# Mutating a minibinder against a PadR-family transcription regulator

The target was the transcription regulator PadR N-terminal domain-containing protein from Actinomycetes.

Target sequence: MTLQTMLVLEEMLSDPAKRRYGLELCEKTRQPSGTIYPILARLEREFGWIERRKESAAEHLAEGRRARYYYTLTEKGALRARAALDRAERSRGPAANLRPATS

Starting binder: MSKIVRETLNKVKNYPIGDYYEPSEDNEKELKELKEMYELIKDSYKILKKYGGKEEEQTIKTMAWQLEDLKEMIEESKEIIRLKKAGLINQ

Structure prediction before any mutation:
Amino acid sequence: MTLQTMLVLEEMLSDPAKRRYGLELCEKTRQPSGTIYPILARLEREFGWIERRKESAAEHLAEGRRARYYYTLTEKGALRARAALDRAERSRGPAANLRPATS
Amino acid sequence: MSKIVRETLNKVKNYPIGDYYEPSEDNEKELKELKEMYELIKDSYKILKKYGGKEEEQTIKTMAWQLEDLKEMIEESKEIIRLKKAGLINQ
């Protein structure tokens, strides 16, 4: 699992019930959209750790725009992401035991 | 990795991708930008399919997913424009 993917999972796990938007995840992990999209697409389509949904018609049509996609962790995804982050931490040794900066 | 593959990946990395592109109230500008992104990803996909190696296999796969998503976003953007011109939603 790449560092880029771990940063996304750590952010989503900081508030697992929160709806996440692609631009938000780019900003919070300080990663460009070209890096974030492949990560989210794999987490959704390959691993099933996140779900992708669209905003309701009432929300986006009132603003005269197309719907945004948003993402949430599945129950499986939350458990598996925690396990994967724990394994990555153990395999790196003491210098890799960095605490997340996010609250 | 060949030079053309490296240059292609750098170009894609630096261009905004549709799923994370913020929807705009300027619908004509949005549609134009989505079409430009679609063409960039389509051209990049072809280059990687022809010249890429094993290291690019996952990238090629995600580009195929991205092209599907961009087609949908383009049609959704066109539909918003159509609805506004027909007076069915507010401008």
């Amino acid at each position: 699992m790449t560092l880029q993917t771990m940063l996304v999972l750590e952010e989503m796990l900081s508030d697992p019930a929160k709806r996440r938007y692609g631009l938000e995840l780019c900003e919070k992990t300080r990663q460009p959209s070209g890096t974030i999209y492949p990560i989210l697409a794999r987490l959704e389509r390959e691993f099933g750790w996140i779900e992708r949904r669209k905003e309701s018609a009432a929300e986006h049509l009132a603003e005269g725009r197309r719907a945004r996609y948003y993402y949430t962790l599945t129950e499986k995804g939350a458990l598996r992401a925690r396990a994967a982050l724990d394994r990555a931490e153990r395999s790196r040794g003491p210098a890799a035991n960095l605490r997340p900066a996010t609250s | 990795m060949s030079k053309i593959v490296r240059e292609t990946l750098n170009k894609v990395k630096n261009y905004p991708i549709g799923d994370y592109y913020e929807p705009s109230e300027d619908n004509e500008k949005e549609l134009k930008e989505l079409k430009e992104m679609y063409e960039l990803i389509k051209d990049s996909y072809k280059i990687l399919k022809k010249y890429g190696g094993k290291e690019e296999e996952q990238t090629i796969k995600t580009m195929a997913w991205q092209l599907e998503d961009l087609k949908e976003m383009i049609e959704e953007s066109k539909e918003i424009i159509r609805l506004k011109k027909a007076g069915l939603i507010n401008q």

All structures and binding effects described here were computed, and none was measured in an experiment.

## 1. I17L+Q58M

Binder I17 lay against target S33 and Y37, with a backbone hydrogen bond to S33, while Q58, in binder helix 4, touched target R42. Predicted affinity was essentially unchanged, so the starting design remained the template. Leucine lost Y37 but kept S33, and methionine still reached R42, which probably made both swaps tolerable.

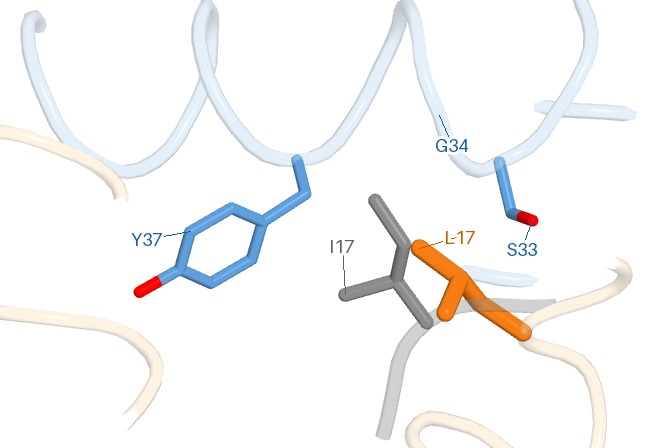
I17L near target S33, G34 and Y37, with the old side chain gray, the new one orange and target residues blue. The close-ups each come from a single predicted structure, whose polar contacts are dashed; the text goes by what most predictions agree on, which may be fewer bonds.

## 2. P23G+W65Q

The binder's loop residue P23 nestled against target R65, R66 and R68, and its W65 covered target A41, R42, R45 and E46. The pair was predicted to weaken binding sharply. Glycine only grazed R66 and R68, and glutamine retained just R45. Lost surface and a floppier loop could both have contributed.

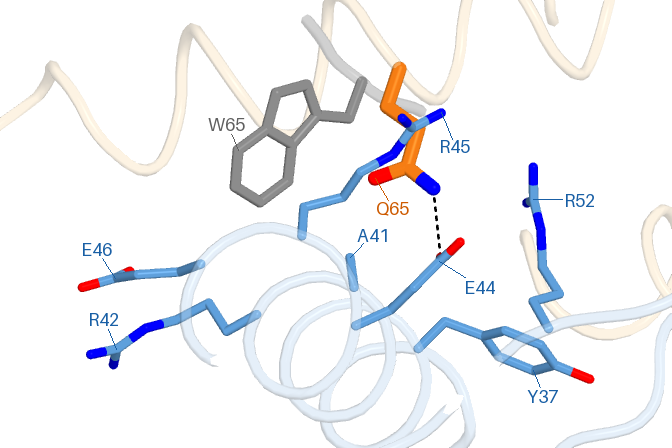
W65Q beside target A41, R42, R45, E46 and their neighbors.

## 3. E30D+W65K

E30, in binder helix 3, rested against target R66 and formed a salt bridge with it; W65 covered the target's A41–E46 patch. Predicted affinity was lower. The binder shifted, and although aspartate kept the bridge, lysine brought positive charge near target R45 and R52. Repulsion and the missing aromatic ring were plausible causes.

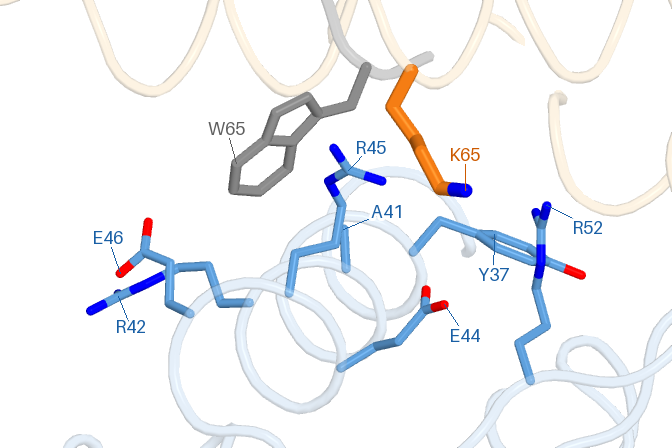
W65K among target residues including R42, R45 and R52.

## 4. E72L+E76V

Both glutamates, in binder helix 4, formed salt bridges with target K54, and E72 also hydrogen-bonded to target Y69. Predicted affinity fell steeply. The complex could not be modelled reliably, but hydrophobic replacements would presumably have left K54 without its acidic partners.

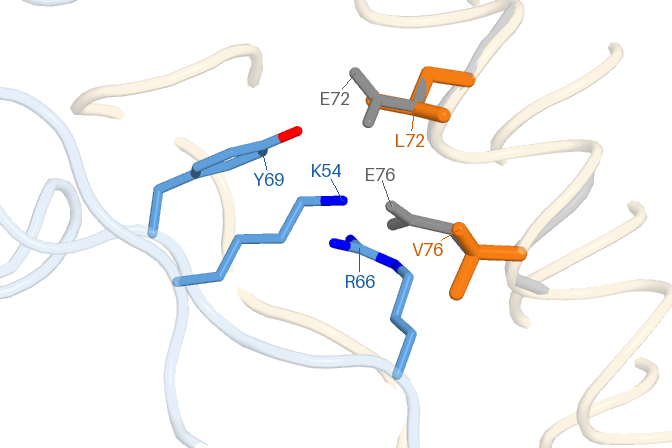
E72L+E76V overlaid on the template's pose, near target K54, R66 and Y69.

## 5. E30N+Q66R+M73A+K84Q

Binder E30 paired with target R66, Q66 contacted target Y37, M73 lay against target R66 and Y69, and K84 hydrogen-bonded to the backbone of target G64. Together the mutations were predicted to weaken binding greatly. No dependable arrangement emerged. Stripping both charge and bulk from around R66 may have mattered, though no single mutation could be blamed.

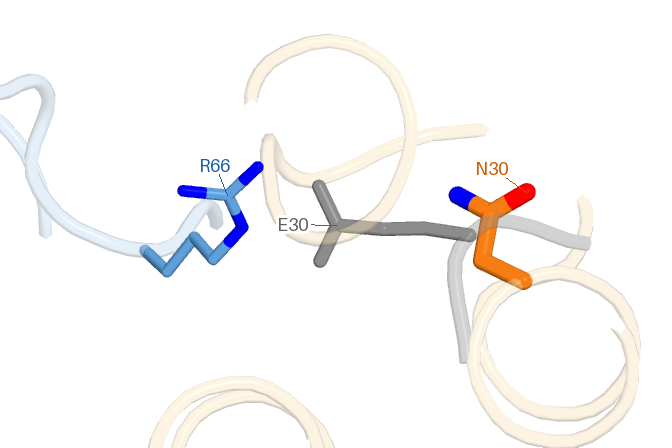
E30N beside target R66, superimposed on the template's pose.

## 6. Y15G+E25Q+Q58L+E72P

In the binder's loops, Y15 brushed target S33 and E25 had no stable partner. Q58 touched target R42, and E72 engaged target K54 and Y69. The set made little difference to predicted affinity and was not kept. P72 lost its contacts, but L58 stayed against R42 and Q25 hydrogen-bonded to the backbone of target E63. Gains may have offset losses, although proline in a helix is usually costly.

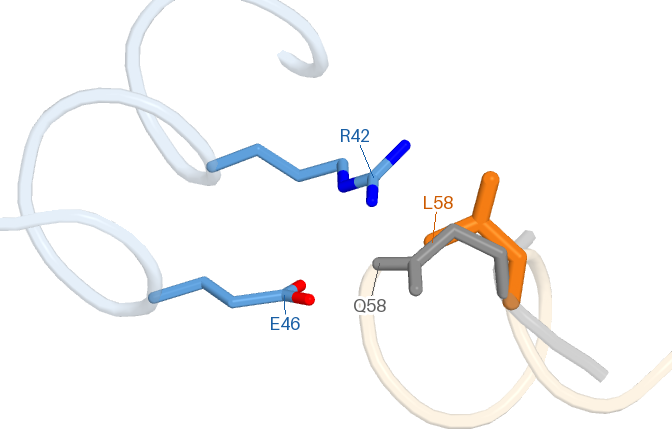
Q58L next to target R42 and E46.

## 7. E72D+K84Y

Binder E72 held target K54 and Y69, and K84 met the target loop at G64. Predicted affinity stayed about level, and the template stood. Neither replacement made a lasting contact, while binder D19 gained a hydrogen bond to target Y71. Both original contacts seemed dispensable here, perhaps because binder E76 remained available to K54.

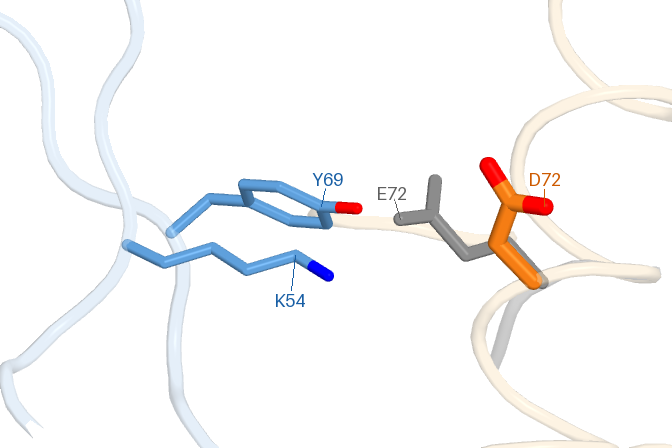
E72D with target K54 and Y69.

## 8. E25K+Q66E

Binder E25 had no persistent contact, whereas Q66 lay against target Y37 and made a backbone hydrogen bond with it. This pair was predicted to strengthen binding and became the template. K25 settled against target E63, but E66 lost Y37, and binder D69 lost its bridge to target R45. Removing an acid near E63 and adding one to the helix facing the basic target may both have helped.

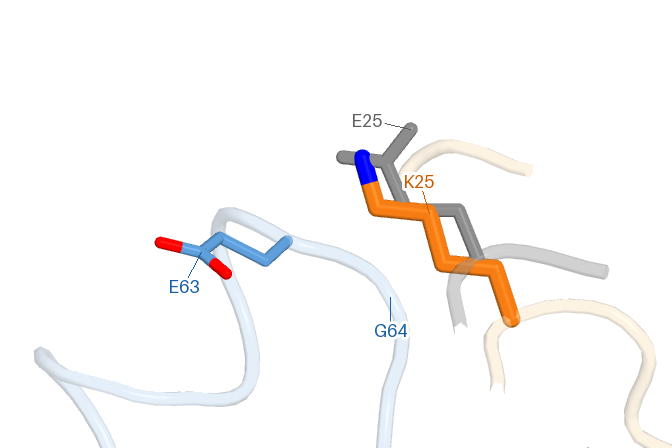
E25K alongside target E63 and G64.

## 9. D19E+T62I

D19, in binder helix 2, now hydrogen-bonded to target S33, and T62, in helix 4, had slipped out of regular contact. Predicted affinity was higher, and both mutations were carried forward. E19 only skimmed S33, while I62 rested on target P38. A nonpolar side chain against the proline ring was the likelier source of the gain.

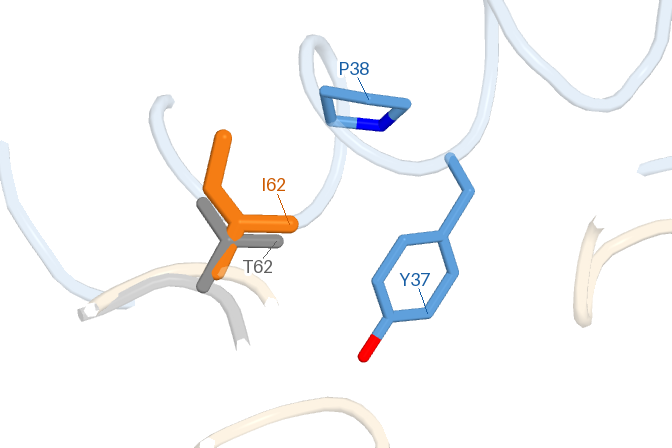
T62I facing target Y37 and P38.

## 10. E30D+I62T

Binder E30 lay along target R66 in a salt bridge, and I62 covered target P38. The changes were predicted to weaken binding. Threonine let go of P38, and the shorter aspartate kept its bridge but lost the close packing. This supported a role for isoleucine, although E30D had now appeared in two weaker variants and could have shared the cost.

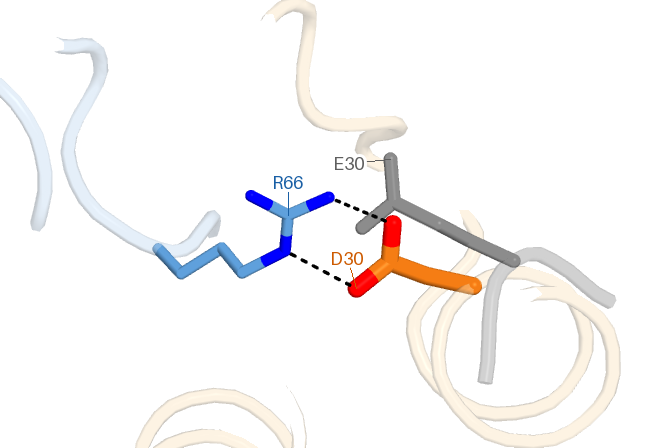
E30D opposite target R66.

## 11. Q58W+E72I

Binder Q58 by now only grazed target R42, while E72 lay against target K54, paired with its charge and hydrogen-bonded to target Y69. Predicted affinity was much lower. Tryptophan leaned on R42, but isoleucine hardly reached K54 or Y69. This template may have depended more on E72 than the starting design had, or tryptophan may have carried its own penalty.

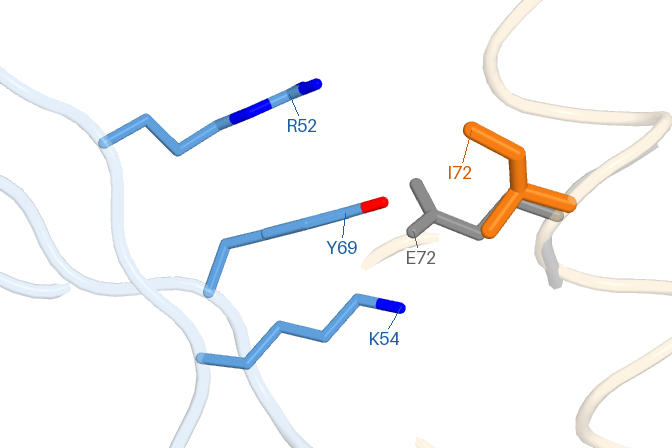
E72I near target R52, K54 and Y69.

## 12. Y20L+K61E

Binder Y20 made a backbone hydrogen bond with target R66, and K61 was in marginal contact with target E46. Binding was predicted to be much the same, so neither mutation was adopted. Leucine preserved the hydrogen bond, which apparently needed no ring. E61 put like charges together at E46, and the contacts did not explain why this was tolerated.

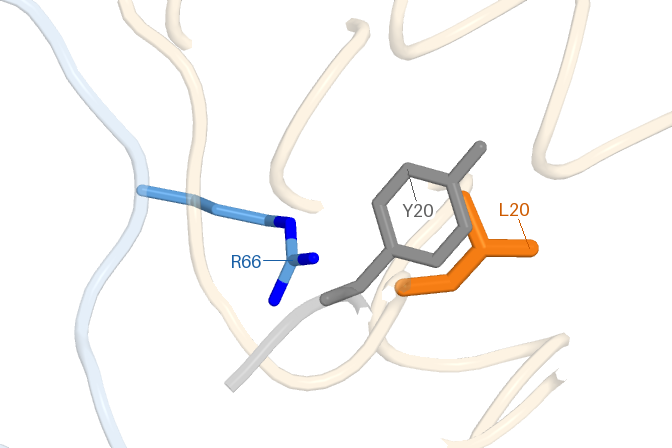
Y20L beside target R66.

## 13. Y20F+K25R+K61S+E72Q

Binder Y20 bonded to target R66, K25 touched target E63, K61 brushed target E46, and E72 held target K54 and Y69. Predicted affinity dropped. F20 kept its bond and R25 added one to the E63 backbone, but S61 lost contact and Q72 only skirted its former partners. Neutralizing position 72 was a reasonable suspect, though it was not tested alone.

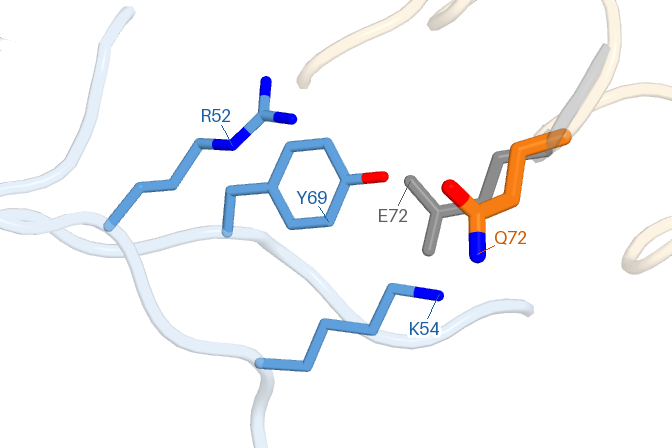
E72Q with target R52, K54 and Y69.

## 14. E72P+I80Q

Binder E72 engaged target K54 and Y69, and I80, farther along helix 4, lay against target R65 and R66. The combination was predicted to weaken binding severely. No trustworthy complex was obtained. Since E72P had been tolerated in trial 6, the loss of hydrophobic packing at position 80 may have been decisive, although the template had also changed.

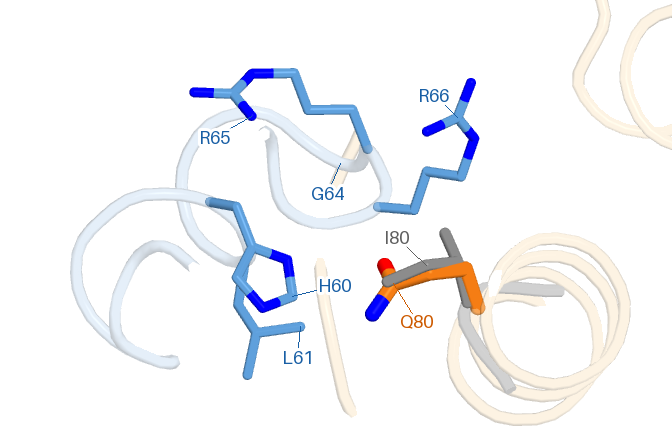
I80Q placed on the template's pose, near target H60, L61, G64, R65 and R66.

## 15. E22T+I41L+Q58E+E76S

Binder E22 touched target L23, I41 in helix 3 had no regular target contact, Q58 grazed target R42, and E76 lay against target K54 and R66, forming a salt bridge with K54. Predicted affinity rose, making this variant the template. E58 formed a salt bridge with R42 despite the nearby target E46, and S76 hydrogen-bonded to K54 while still touching R66. T22 made only faint contacts and L41 none that lasted. The new charge pair offered the simplest explanation, but its effect was not isolated.

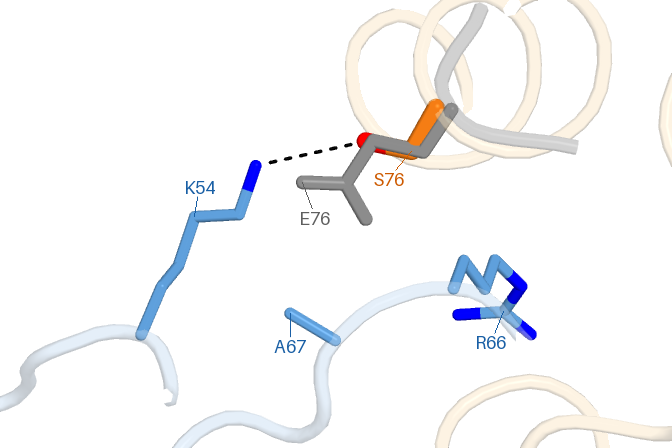
E76S among target K54, R66 and A67.

## 16. K61A+E68R

In helix 4 of this template, K61 formed a salt bridge with target E46, and E68 formed one with target R45. Predicted affinity was far lower. Alanine lost contact, and the new arginine faced the like charge of R45. Given that K61E had been tolerated earlier, the reversal at position 68 was probably the greater problem.

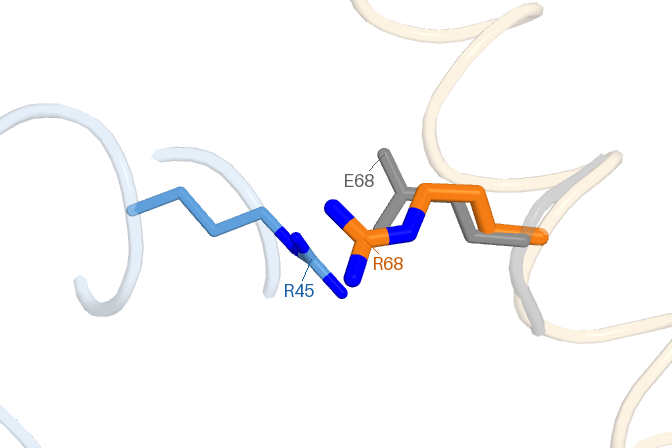
E68R facing target R45.

## 17. M73I+S77P

Binder M73 rested against target R66, which S77 only brushed. These mutations were predicted to weaken binding drastically. The binder could not be placed with confidence. Proline may have distorted helix 4, and branched isoleucine may have fitted less well than flexible methionine.

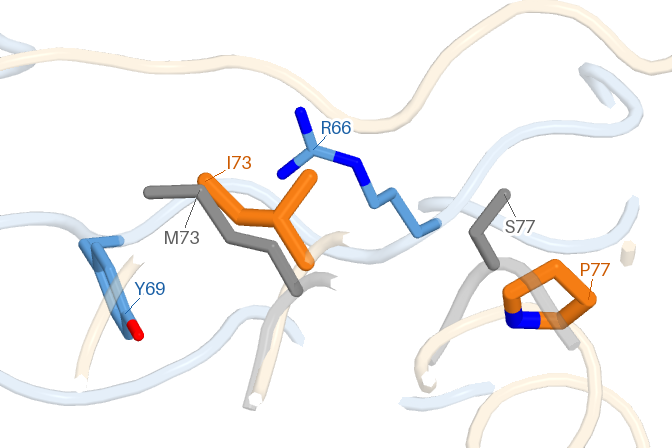
M73I+S77P overlaid on the template's pose, near target R66 and Y69.

## 18. S77W+K84N

Binder S77 sat at the edge of target R66, and K84 touched target G64 and hydrogen-bonded to its backbone. A large fall in predicted affinity followed. Again there was no reliable complex to inspect. Because K84 had been replaceable in trial 7, crowding by tryptophan seemed the likelier cause.

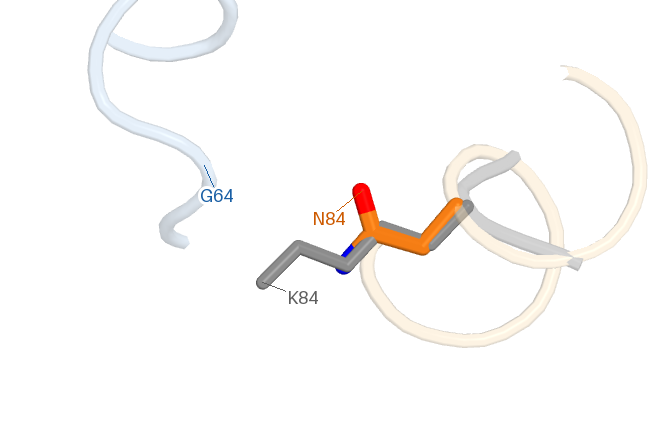
K84N beside target G64, superimposed on the template's pose.

## The best design and what the target favored

The variant from trial 15 was the best overall, with a confidently modelled interface and much higher predicted affinity than the start. It carried D19E+E22T+E25K+I41L+Q58E+T62I+Q66E+E76S.

Final binder: MSKIVRETLNKVKNYPIGEYYTPSKDNEKELKELKEMYELLKDSYKILKKYGGKEEEETIKIMAWELEDLKEMIESSKEIIRLKKAGLINQ

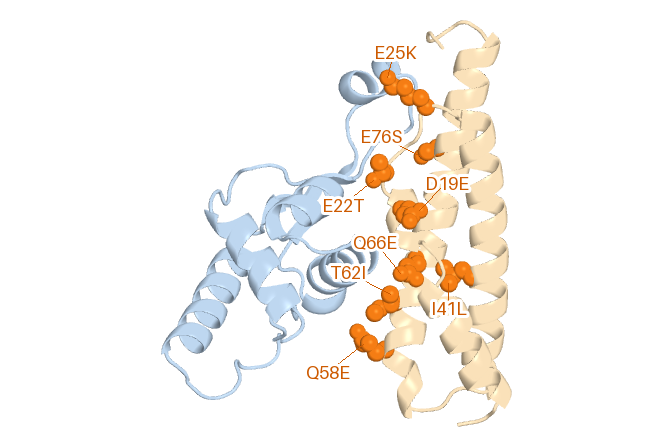
The whole final complex, with the target pale blue, the binder pale orange and side chains that differ from the start as orange spheres.

Every trial combined mutations, so individual preferences remained inferences. The predictions favored an acidic face on binder helix 4, with E58, E68, D69 and E72 meeting target R42, R45, R52 and K54, respectively. Glutamate at 72 appeared more important in later templates, while serine sufficed at 76. Lysine at binder position 25 suited target E63.

They also favored nonpolar packing among these charges: binder I62 on target P38, W65 across target A41, R42 and R45, and Y21 against target Y37 and Y69. Target R66 was surrounded by binder P23, M73 and I80, with a full-length glutamate at 30 pairing with its charge.

The changes to avoid, according to the predictions, were positive charge at binder positions 65 or 68, hydrophobic replacement of both acids facing target K54, proline or bulk at 77, and smaller or polar substitutes for the side chains packed around target R66.